User: The target is BolA, a DNA-binding transcriptional regulator from Acetobacteraceae, or possibly one domain of it: MGKSQMRLNRMKKIVETALAPQEMAIEDESHRHAHHSAVKHAEIGGGETHYRMVIVSQKFMGMNRVQRSRLVHELLREEFTTGLHALALTLKTPEEYESLPKIRP

The starting binder is a nanobody: QVQLAESGGGLVQPGGSLRLSCSASGGTSGINIMGWYRQAPGKQRELVASISGLTNGYTNYADSVKGRFTISRDNVEKRVYLEMNNLKPEDTAVYYCNARDDDYQYWGQGTQVTVSS

The two are predicted to dock like this:
Amino acid sequence: MGKSQMRLNRMKKIVETALAPQEMAIEDESHRHAHHSAVKHAEIGGGETHYRMVIVSQKFMGMNRVQRSRLVHELLREEFTTGLHALALTLKTPEEYESLPKIRP
Amino acid sequence: QVQLAESGGGLVQPGGSLRLSCSASGGTSGINIMGWYRQAPGKQRELVASISGLTNGYTNYADSVKGRFTISRDNVEKRVYLEMNNLKPEDTAVYYCNARDDDYQYWGQGTQVTVSS
């Protein structure tokens, strides 16, 4: 495992411990932001600045979208001090996730 | 929009192996999770395995397949594989590829896996 995935693995562990998710997706999207001047300095290290996360957890029950986002940002606040710039978050309960509209062939 | 195509199913003896493949085409740029579900006759569809991301993506497995099945993803082509080893009669089911973006879930037509003497 190279150094370029250390942040991903740390965030995975934090989310697993705190939220016990039924489903999770984490993707480094740093390459999609290389054109923005604010991101150019962050890309000097080779990525790990912009992530998309999908987290499906029963722990979100009773929370609105702002509350869920705030919780995740608090859990990951140290990462923002060491180079994380932005998170694109999809935060759902298992019921919400299972109820996504289905497209079949 | 997104279209999923499964392959690799078949008839195999207990203890045998199969590899399932699923490719996604169409508007695939928003897909963040792909995986495999299965449904045996008279039972509810259940998650078998899922994978996210291209590099060290989160994987999830049903307890009944841990240590025997491995999900993996092609970095380039939005394709996932399910390597199934040490197959048991209980694994007999139709296996469905599934993909999800933020708004929708997409399903393939399914491929039959039969584990029988």
């Amino acid at each position: 495992m190279g150094k370029s995935q250390m942040r991903l693995n740390r965030m995975k562990k934090i989310v697993e411990t705190a939220l016990a998710p039924q489903e999770m997706a984490i993707e480094d999207e740093s390459h999609r932001h290389a054109h923005h001047s604010a991101v150019k300095h962050a890309e000097i290290g080779g990525g790990e600045t912009h992530y998309r996360m999908v987290i499906v957890s029963q722990k979100f029950m009773g929370m609105n979208r702002v509350q869920r986002s705030r919780l995740v940002h608090e859990l990951l606040r140290e990462e923002f001090t060491t180079g994380l710039h932005a998170l694109a978050l999809t935060l759902k309960t298992p019921e919400e996730y299972e109820s996504l509209p289905k497209i079949r062939p | 929009q997104v279209q999923l195509a499964e392959s690799g199913g078949g008839l195999v003896q207990p203890g045998g192996s199969l590899r399932l493949s699923c490719s996604a085409s169409g508007g695939t740029s928003g897909i963040n999770i792909m995986g495999w579900y299965r449904q045996a006759p008279g039972k509810q569809r259940e998650l078998v395995a899922s994978i996210s991301g291209l590099t060290n993506g989160y994987t999830n497995y049903a307890d009944s397949v841990k240590g025997r099945f491995t999900i993996s993803r092609d970095n380039v082509e939005k394709r996932v594989y399910l390597e199934m080893n040490n197959l048991k009669p209980e694994d007999t089911a139709v296996y469905y590829c599934n993909a999800r973006d933020d708004d929708y879930q997409y399903w393939g037509q399914g491929t039959q896996v039969t584990v029988s003497s």

Where is the site?

Expert: It spans the target's strands around E23 to E27, R52 and T90, a helix bearing K12 and E16, and the tail from Y97 onward. The binder's CDR2 lies along the first of those strands, and CDR3 follows the tail. Numbering is sequential along each chain, with no antibody scheme. All structures and outcomes here are computed predictions, not measurements.

User: What do S to W at position 52 and D to S at position 103 do to the binder?

Expert: They are expected to hurt. In CDR2, W52 reaches beyond the target's A25 to E27 and V54, while CDR3's position 103 stays peripheral. The binder's N60 loses its hydrogen bond to the target's Q22 backbone, so the bulky ring may shift the fit. The starting design remains the reference.

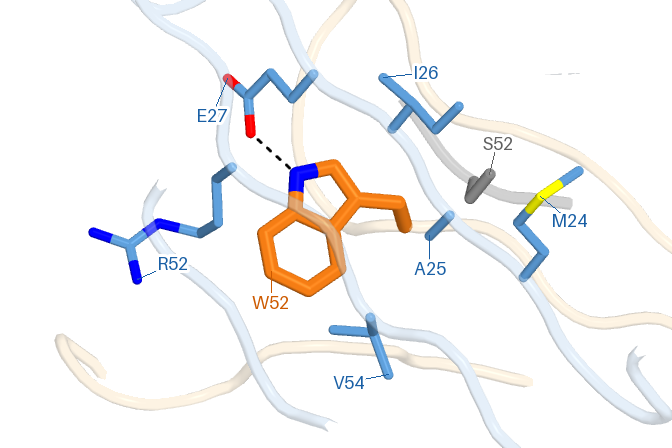
S to W at position 52 near target A25, E27 and V54, with the old side chain gray, the new one orange and target residues blue. Dashes in these pictures mark polar contacts in a single prediction; the discussion ignores those that don't recur across predictions.

User: How about I to M at position 33 and T to S at position 55?

Expert: This design is more likely to bind, by the model, and becomes the reference. CDR1's flexible M33 leaves the target's E23 for the Y97 ring, while S55 only grazes target E27. The binder's N32 gains a hydrogen bond to Y97, and its N56 pairs backbones with target I26. Neither mutation can be credited alone.

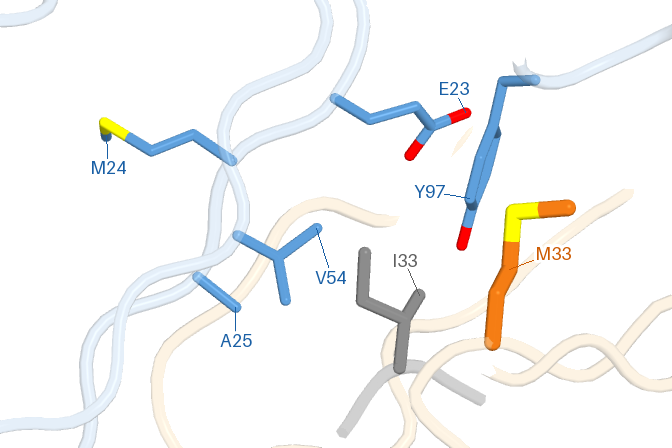
I to M at position 33, with target E23, A25 and Y97.

User: And S to G at position 55 with R to A at position 100?

Expert: That is computed to be strongly unfavorable, leaving no reliable placement. The binder's R100 lies against the target's Y97, hydrogen-bonds to its backbone and forms a salt bridge with E98. Alanine's methyl cannot replace that, which seems a likelier cause than losing the marginal S55.

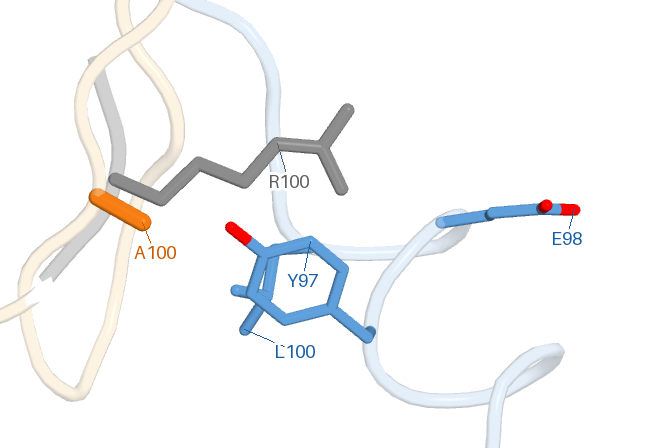
R to A at position 100, with target Y97, E98 and L100.

User: What about G to P at position 30, Y to R at 58, R to Y at 100 and Y to W at 106?

Expert: The design is far less likely to bind, by the model, and its pose is uncertain. In the reference, binder G30 has a backbone hydrogen bond to target R52, Y58 covers target P21 to M24, and Y106 touches target I103. With R100 replaced too, the cause cannot be isolated.

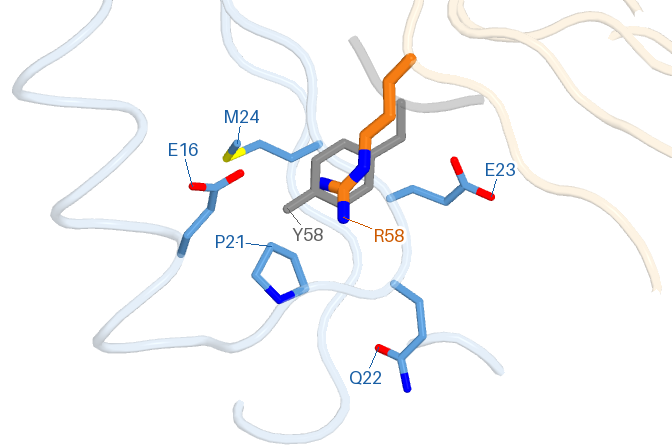
Y to R at position 58, laid onto the earlier pose, with target E16 and P21 to M24.

User: Take N to R at position 32 and S to N at position 52.

Expert: They are expected to reduce affinity sharply, and no dependable complex emerges. The binder's N32 touches target V54 and hydrogen-bonds to Y97, while S52 skims target A25. Larger side chains may crowd these spots.

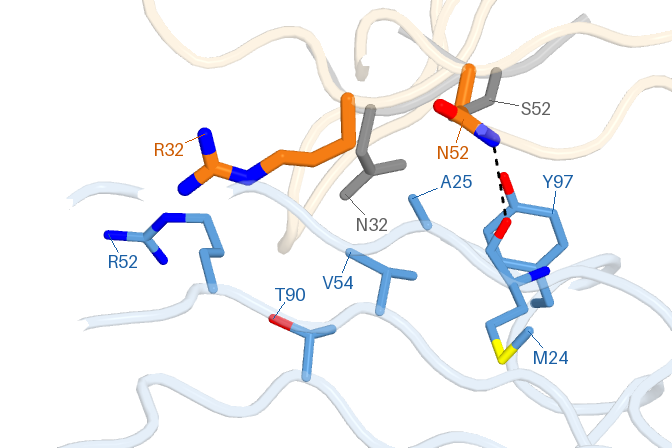
N to R at position 32 and S to N at 52, with target A25, V54 and Y97.

User: What follows from Y to S at position 58 and Q to R at position 105?

Expert: The pair is expected to hurt badly, with the placement unresolved. Serine lacks the ring that covers target P21 to M24. The binder's Q105 hydrogen-bonds to the backbone of target E98 and L100, a geometry that the longer, charged arginine may not match.

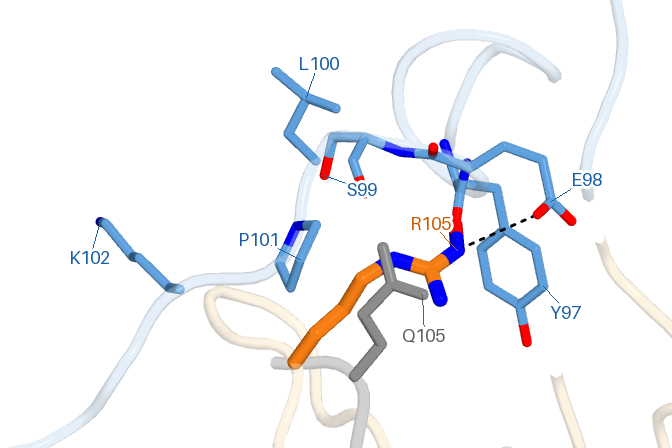
Q to R at position 105, with target Y97 to K102.

User: Consider S to L at position 55, N to K at 56, R to T at 100 and Y to T at 106.

Expert: This set is computed to be very unfavorable and yields no trustworthy pose. It alters binder N56, which touches target L8 and pairs with I26, along with its neighbor. Short threonines also replace the side chains meeting target Y97 and I103. Any of these could matter.

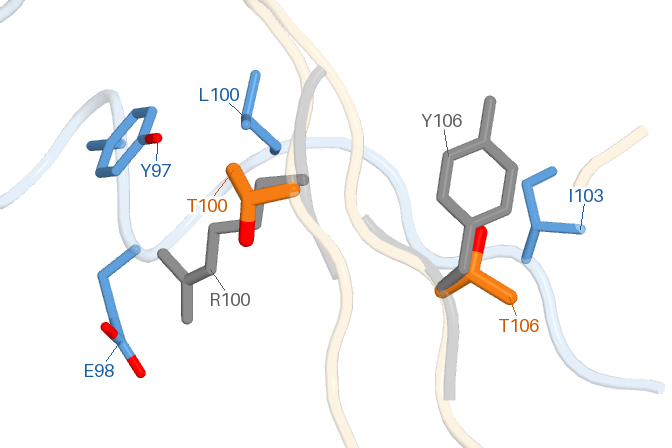
R to T at position 100 and Y to T at 106, laid onto the earlier pose, with target Y97, E98 and I103.

User: How do L to I at position 54 and N to R at position 56 fare?

Expert: They are expected to reduce affinity. Binder I54 keeps leucine's contacts with target A25, E27 and R52 and adds I26. R56, however, reaches toward target M1 and Q5, abandoning L8 and the backbone pairing with I26, which plausibly explains the decline.

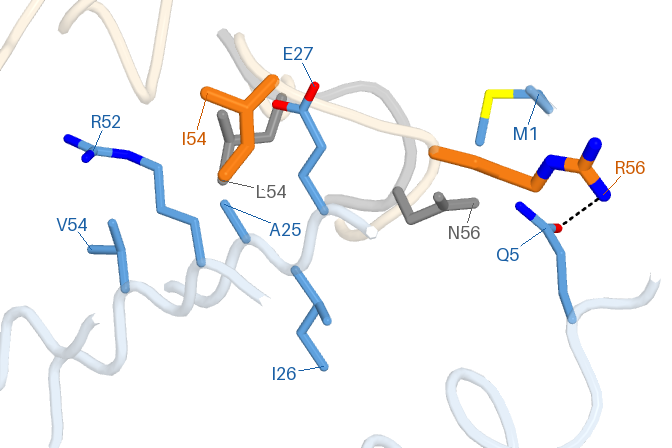
L to I at position 54 and N to R at 56, with target M1, Q5, A25 and I26.

User: What of L to W at position 54, S to T at 55, N to D at 56 and Y to F at 58?

Expert: These are expected to enhance affinity, and all carry into the new reference. The broad ring of binder W54 spans target A25 to E27 and R52 to V54. T55 hydrogen-bonds to target E27, and D56 to the I26 backbone. F58 gives up tyrosine's hydrogen bond to target E16 and settles against L8, K12, M24 and I26. Better nonpolar coverage may contribute, though the credit is shared.

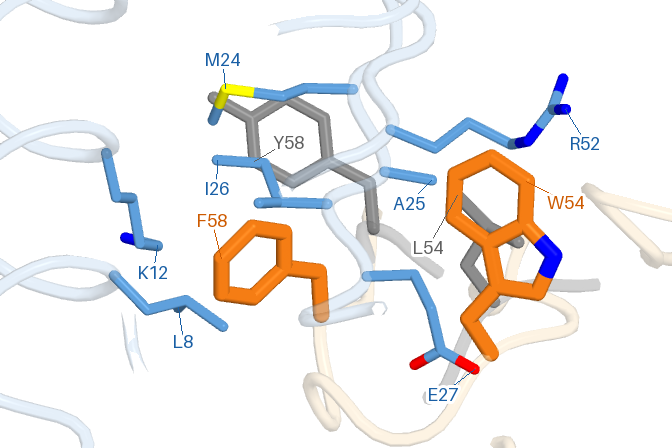
Y to F at position 58 and L to W at 54, with target L8, M24, I26 and R52.

User: And F to H at position 58 with D to E at position 101?

Expert: By the model, this design is much less likely to bind. Binder H58 keeps target K12 and M24 but loses L8 and I26, suggesting that a smaller, polar ring suits this greasy patch poorly. Position 101 goes from a faint contact with target L100 to nothing consistent.

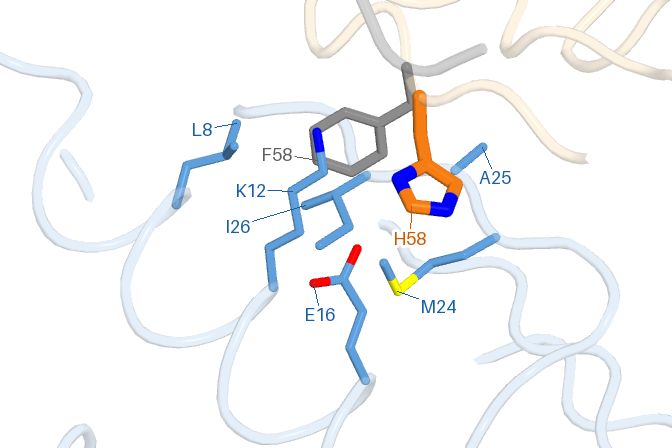
F to H at position 58, with target L8, K12, M24 and I26.

User: What happens with S to N at position 50 and Q to N at position 105?

Expert: The change is computed to be highly unfavorable. Binder N50 retains serine's hydrogen bond to target E23. The shorter N105 bonds to the backbone of target Y97 and E98 instead of E98 and L100, and loses K102 and the I103 pairing. Glutamine's reach may matter here.

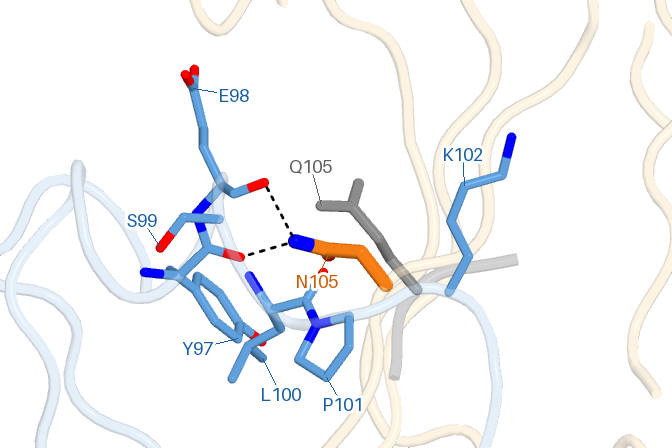
Q to N at position 105, with target E98, L100 and K102.

User: Suppose T to D at position 55, F to Y at 58, D to T at 102 and D to E at 103.

Expert: Together they are expected to hurt. Binder D55 trades bonds to target E27 for the I26 and D28 backbones, and Y58 moves from target L8 and I26 toward P21. T102 loses aspartate's salt bridge to target R52 and hydrogen bond to T90, a possible cause. E103 remains peripheral.

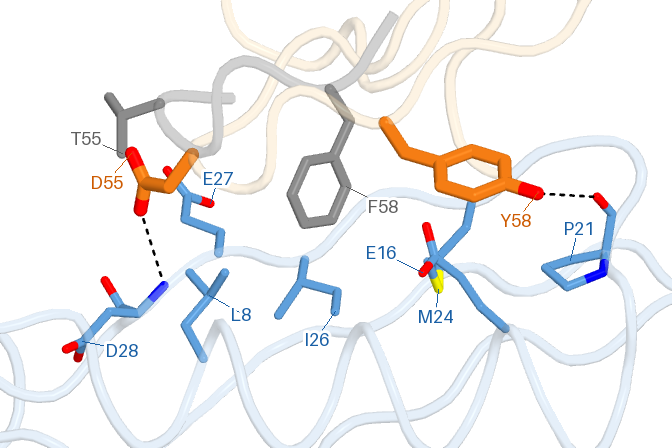
F to Y at position 58 and T to D at 55, with target P21, I26, E27 and D28.

User: How about W to N at position 54, D to I at 56, R to F at 100 and Q to M at 105?

Expert: They are expected to reduce affinity greatly, and the binder has no convincing position. Its broad ring over the target's strands is gone, and nonpolar side chains cannot supply the hydrogen bonds that D56, R100 and Q105 make to the target's backbone.

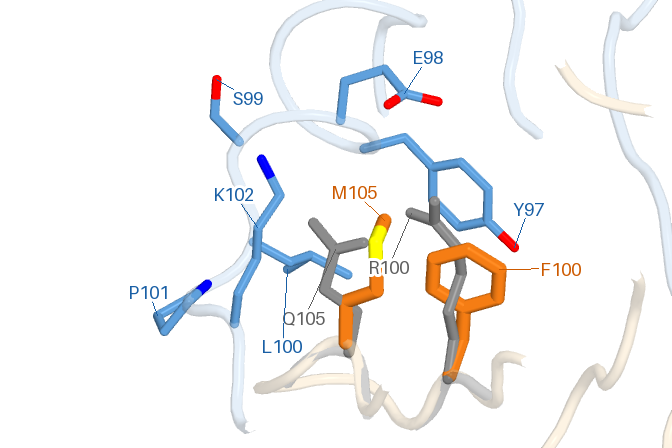
Q to M at position 105 and R to F at 100, laid onto the earlier pose, with target Y97 to K102.

User: What about D to F at position 101 and D to V at position 103?

Expert: This design is less likely to bind, by the model. Both CDR3 positions only brush target L100, before and after, so local contacts explain little. Elsewhere, binder W107 loses its backbone pairing with target I103.

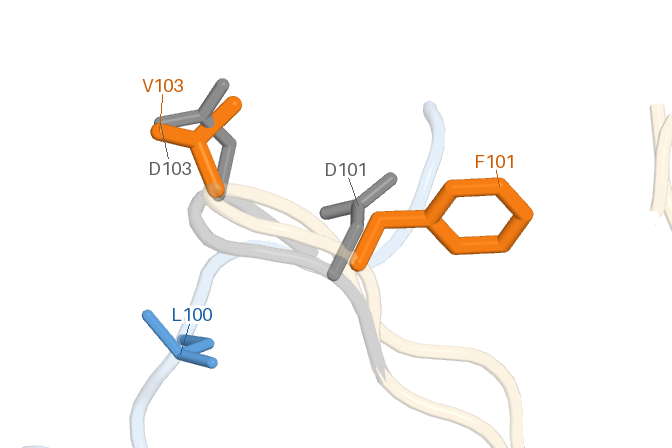
D to V at position 103 and D to F at 101, with target L100.

User: And F to Y at position 58 with D to E at position 102?

Expert: The pair is computed to be unfavorable. Binder Y58 touches target E16 but lets go of L8 and I26. The longer E102 keeps the salt bridge to target R52 yet loses T90. Either small mutation could be responsible.

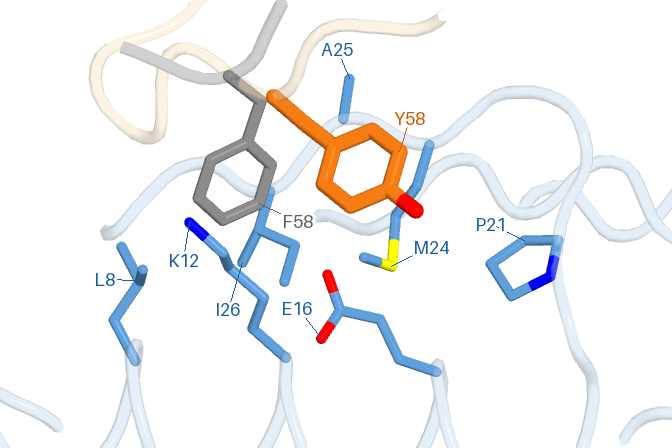
F to Y at position 58, with target L8, E16, M24 and I26.

User: What do W to Y at position 54 and Q to V at position 105 give?

Expert: They are expected to hurt considerably. The binder's smaller Y54 no longer reaches target M53 and V54. V105 keeps its backbone pairing with target P101 and I103 but has no amide to bond to E98 and L100, suggesting that pairing alone is insufficient.

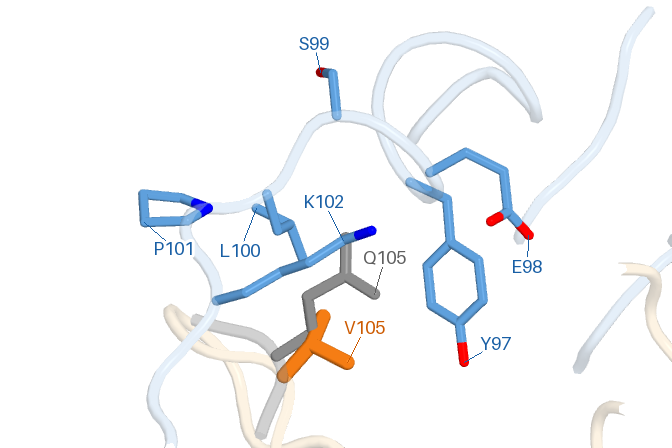
Q to V at position 105, with target E98, L100 and P101.

User: Take M to I at position 33 and G to L at position 53.

Expert: This design is more likely to bind, by the model, and both mutations enter the reference. Binder I33 rests against target E23 and A25, which methionine only skims by this stage. L53, like glycine, has no lasting target contact, so any effect is probably indirect, perhaps on loop shape. Binder T55 now touches target Q5 and L8.

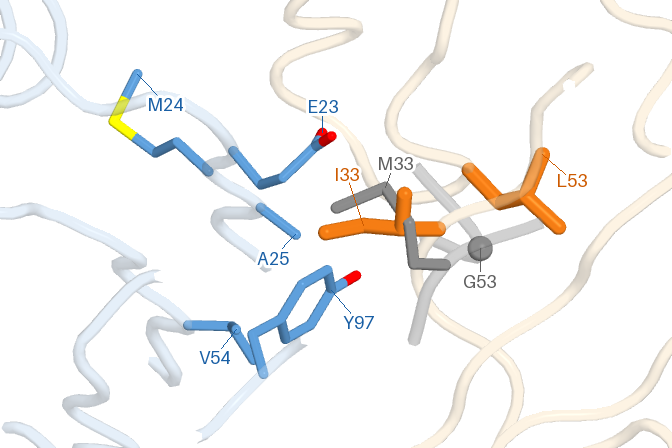
M to I at position 33 and G to L at 53, with target E23 and A25.

User: What about T to W at position 55 and R to Y at position 100?

Expert: They are expected to reduce affinity. Binder W55 keeps its pairing with target I26 and adds E27 and D28, but leaves L8. Y100 still touches target Y97 without arginine's hydrogen bond to its backbone, a loss that may outweigh the added surface.

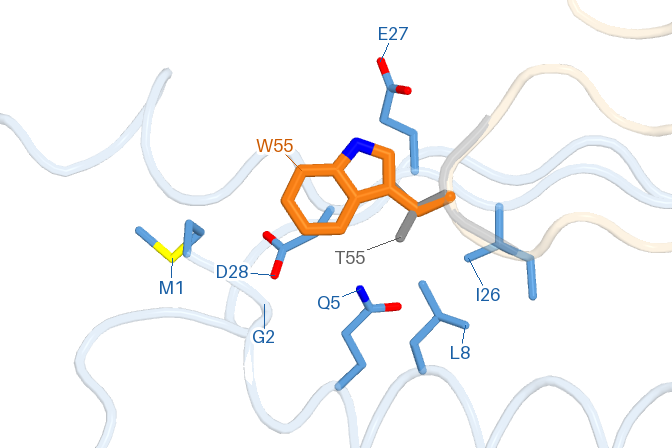
T to W at position 55, with target L8, I26, E27 and D28.

User: Which design comes out best, and what does this target want?

Expert: The best is the reference that gains L53, which is far more likely to bind than the start, by the model, and has a confidently predicted interface: QVQLAESGGGLVQPGGSLRLSCSASGGTSGINIMGWYRQAPGKQRELVASISLWTDGFTNYADSVKGRFTISRDNVEKRVYLEMNNLKPEDTAVYYCNARDDDYQYWGQGTQVTVSS

It differs from the start by L53, W54, D56 and F58, with I33 and T55 restored.

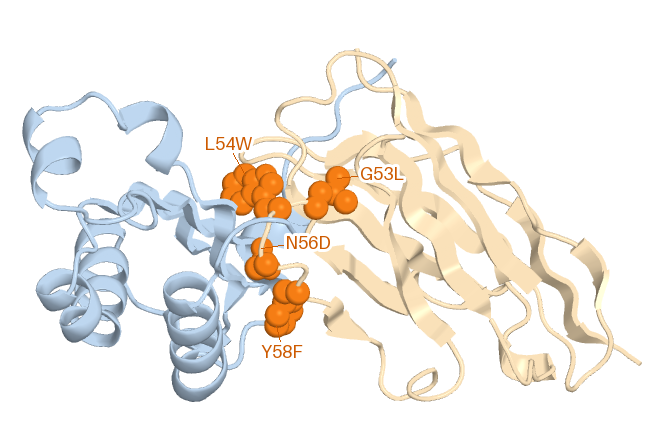
The final complex, with the target pale blue, the binder pale orange and side chains that differ from the start as orange spheres.

Expert: The predictions favor broad rings and backbone pairing in the binder's CDR2: W54 across target A25 to E27 and R52, T55 and D56 bonding to the I26 backbone, and nonpolar F58 against K12 and M24. Nearby, they favor compact I33, S50 and S52 by target E23 and A25, with L53 alongside.

In the binder's CDR3, they favor precisely placed polar groups: R100 bonding to the target's Y97 backbone, short, acidic D102 by T90, and Q105 bonding along the tail, flanked by aromatic Y104 and Y106 against I103.

They argue against replacing the binder's Q105 or R100, shrinking 54, putting a long positive side chain at 56 or a polar one at 58, and enlarging 52. Because mutations come in groups, each of these preferences is an inference.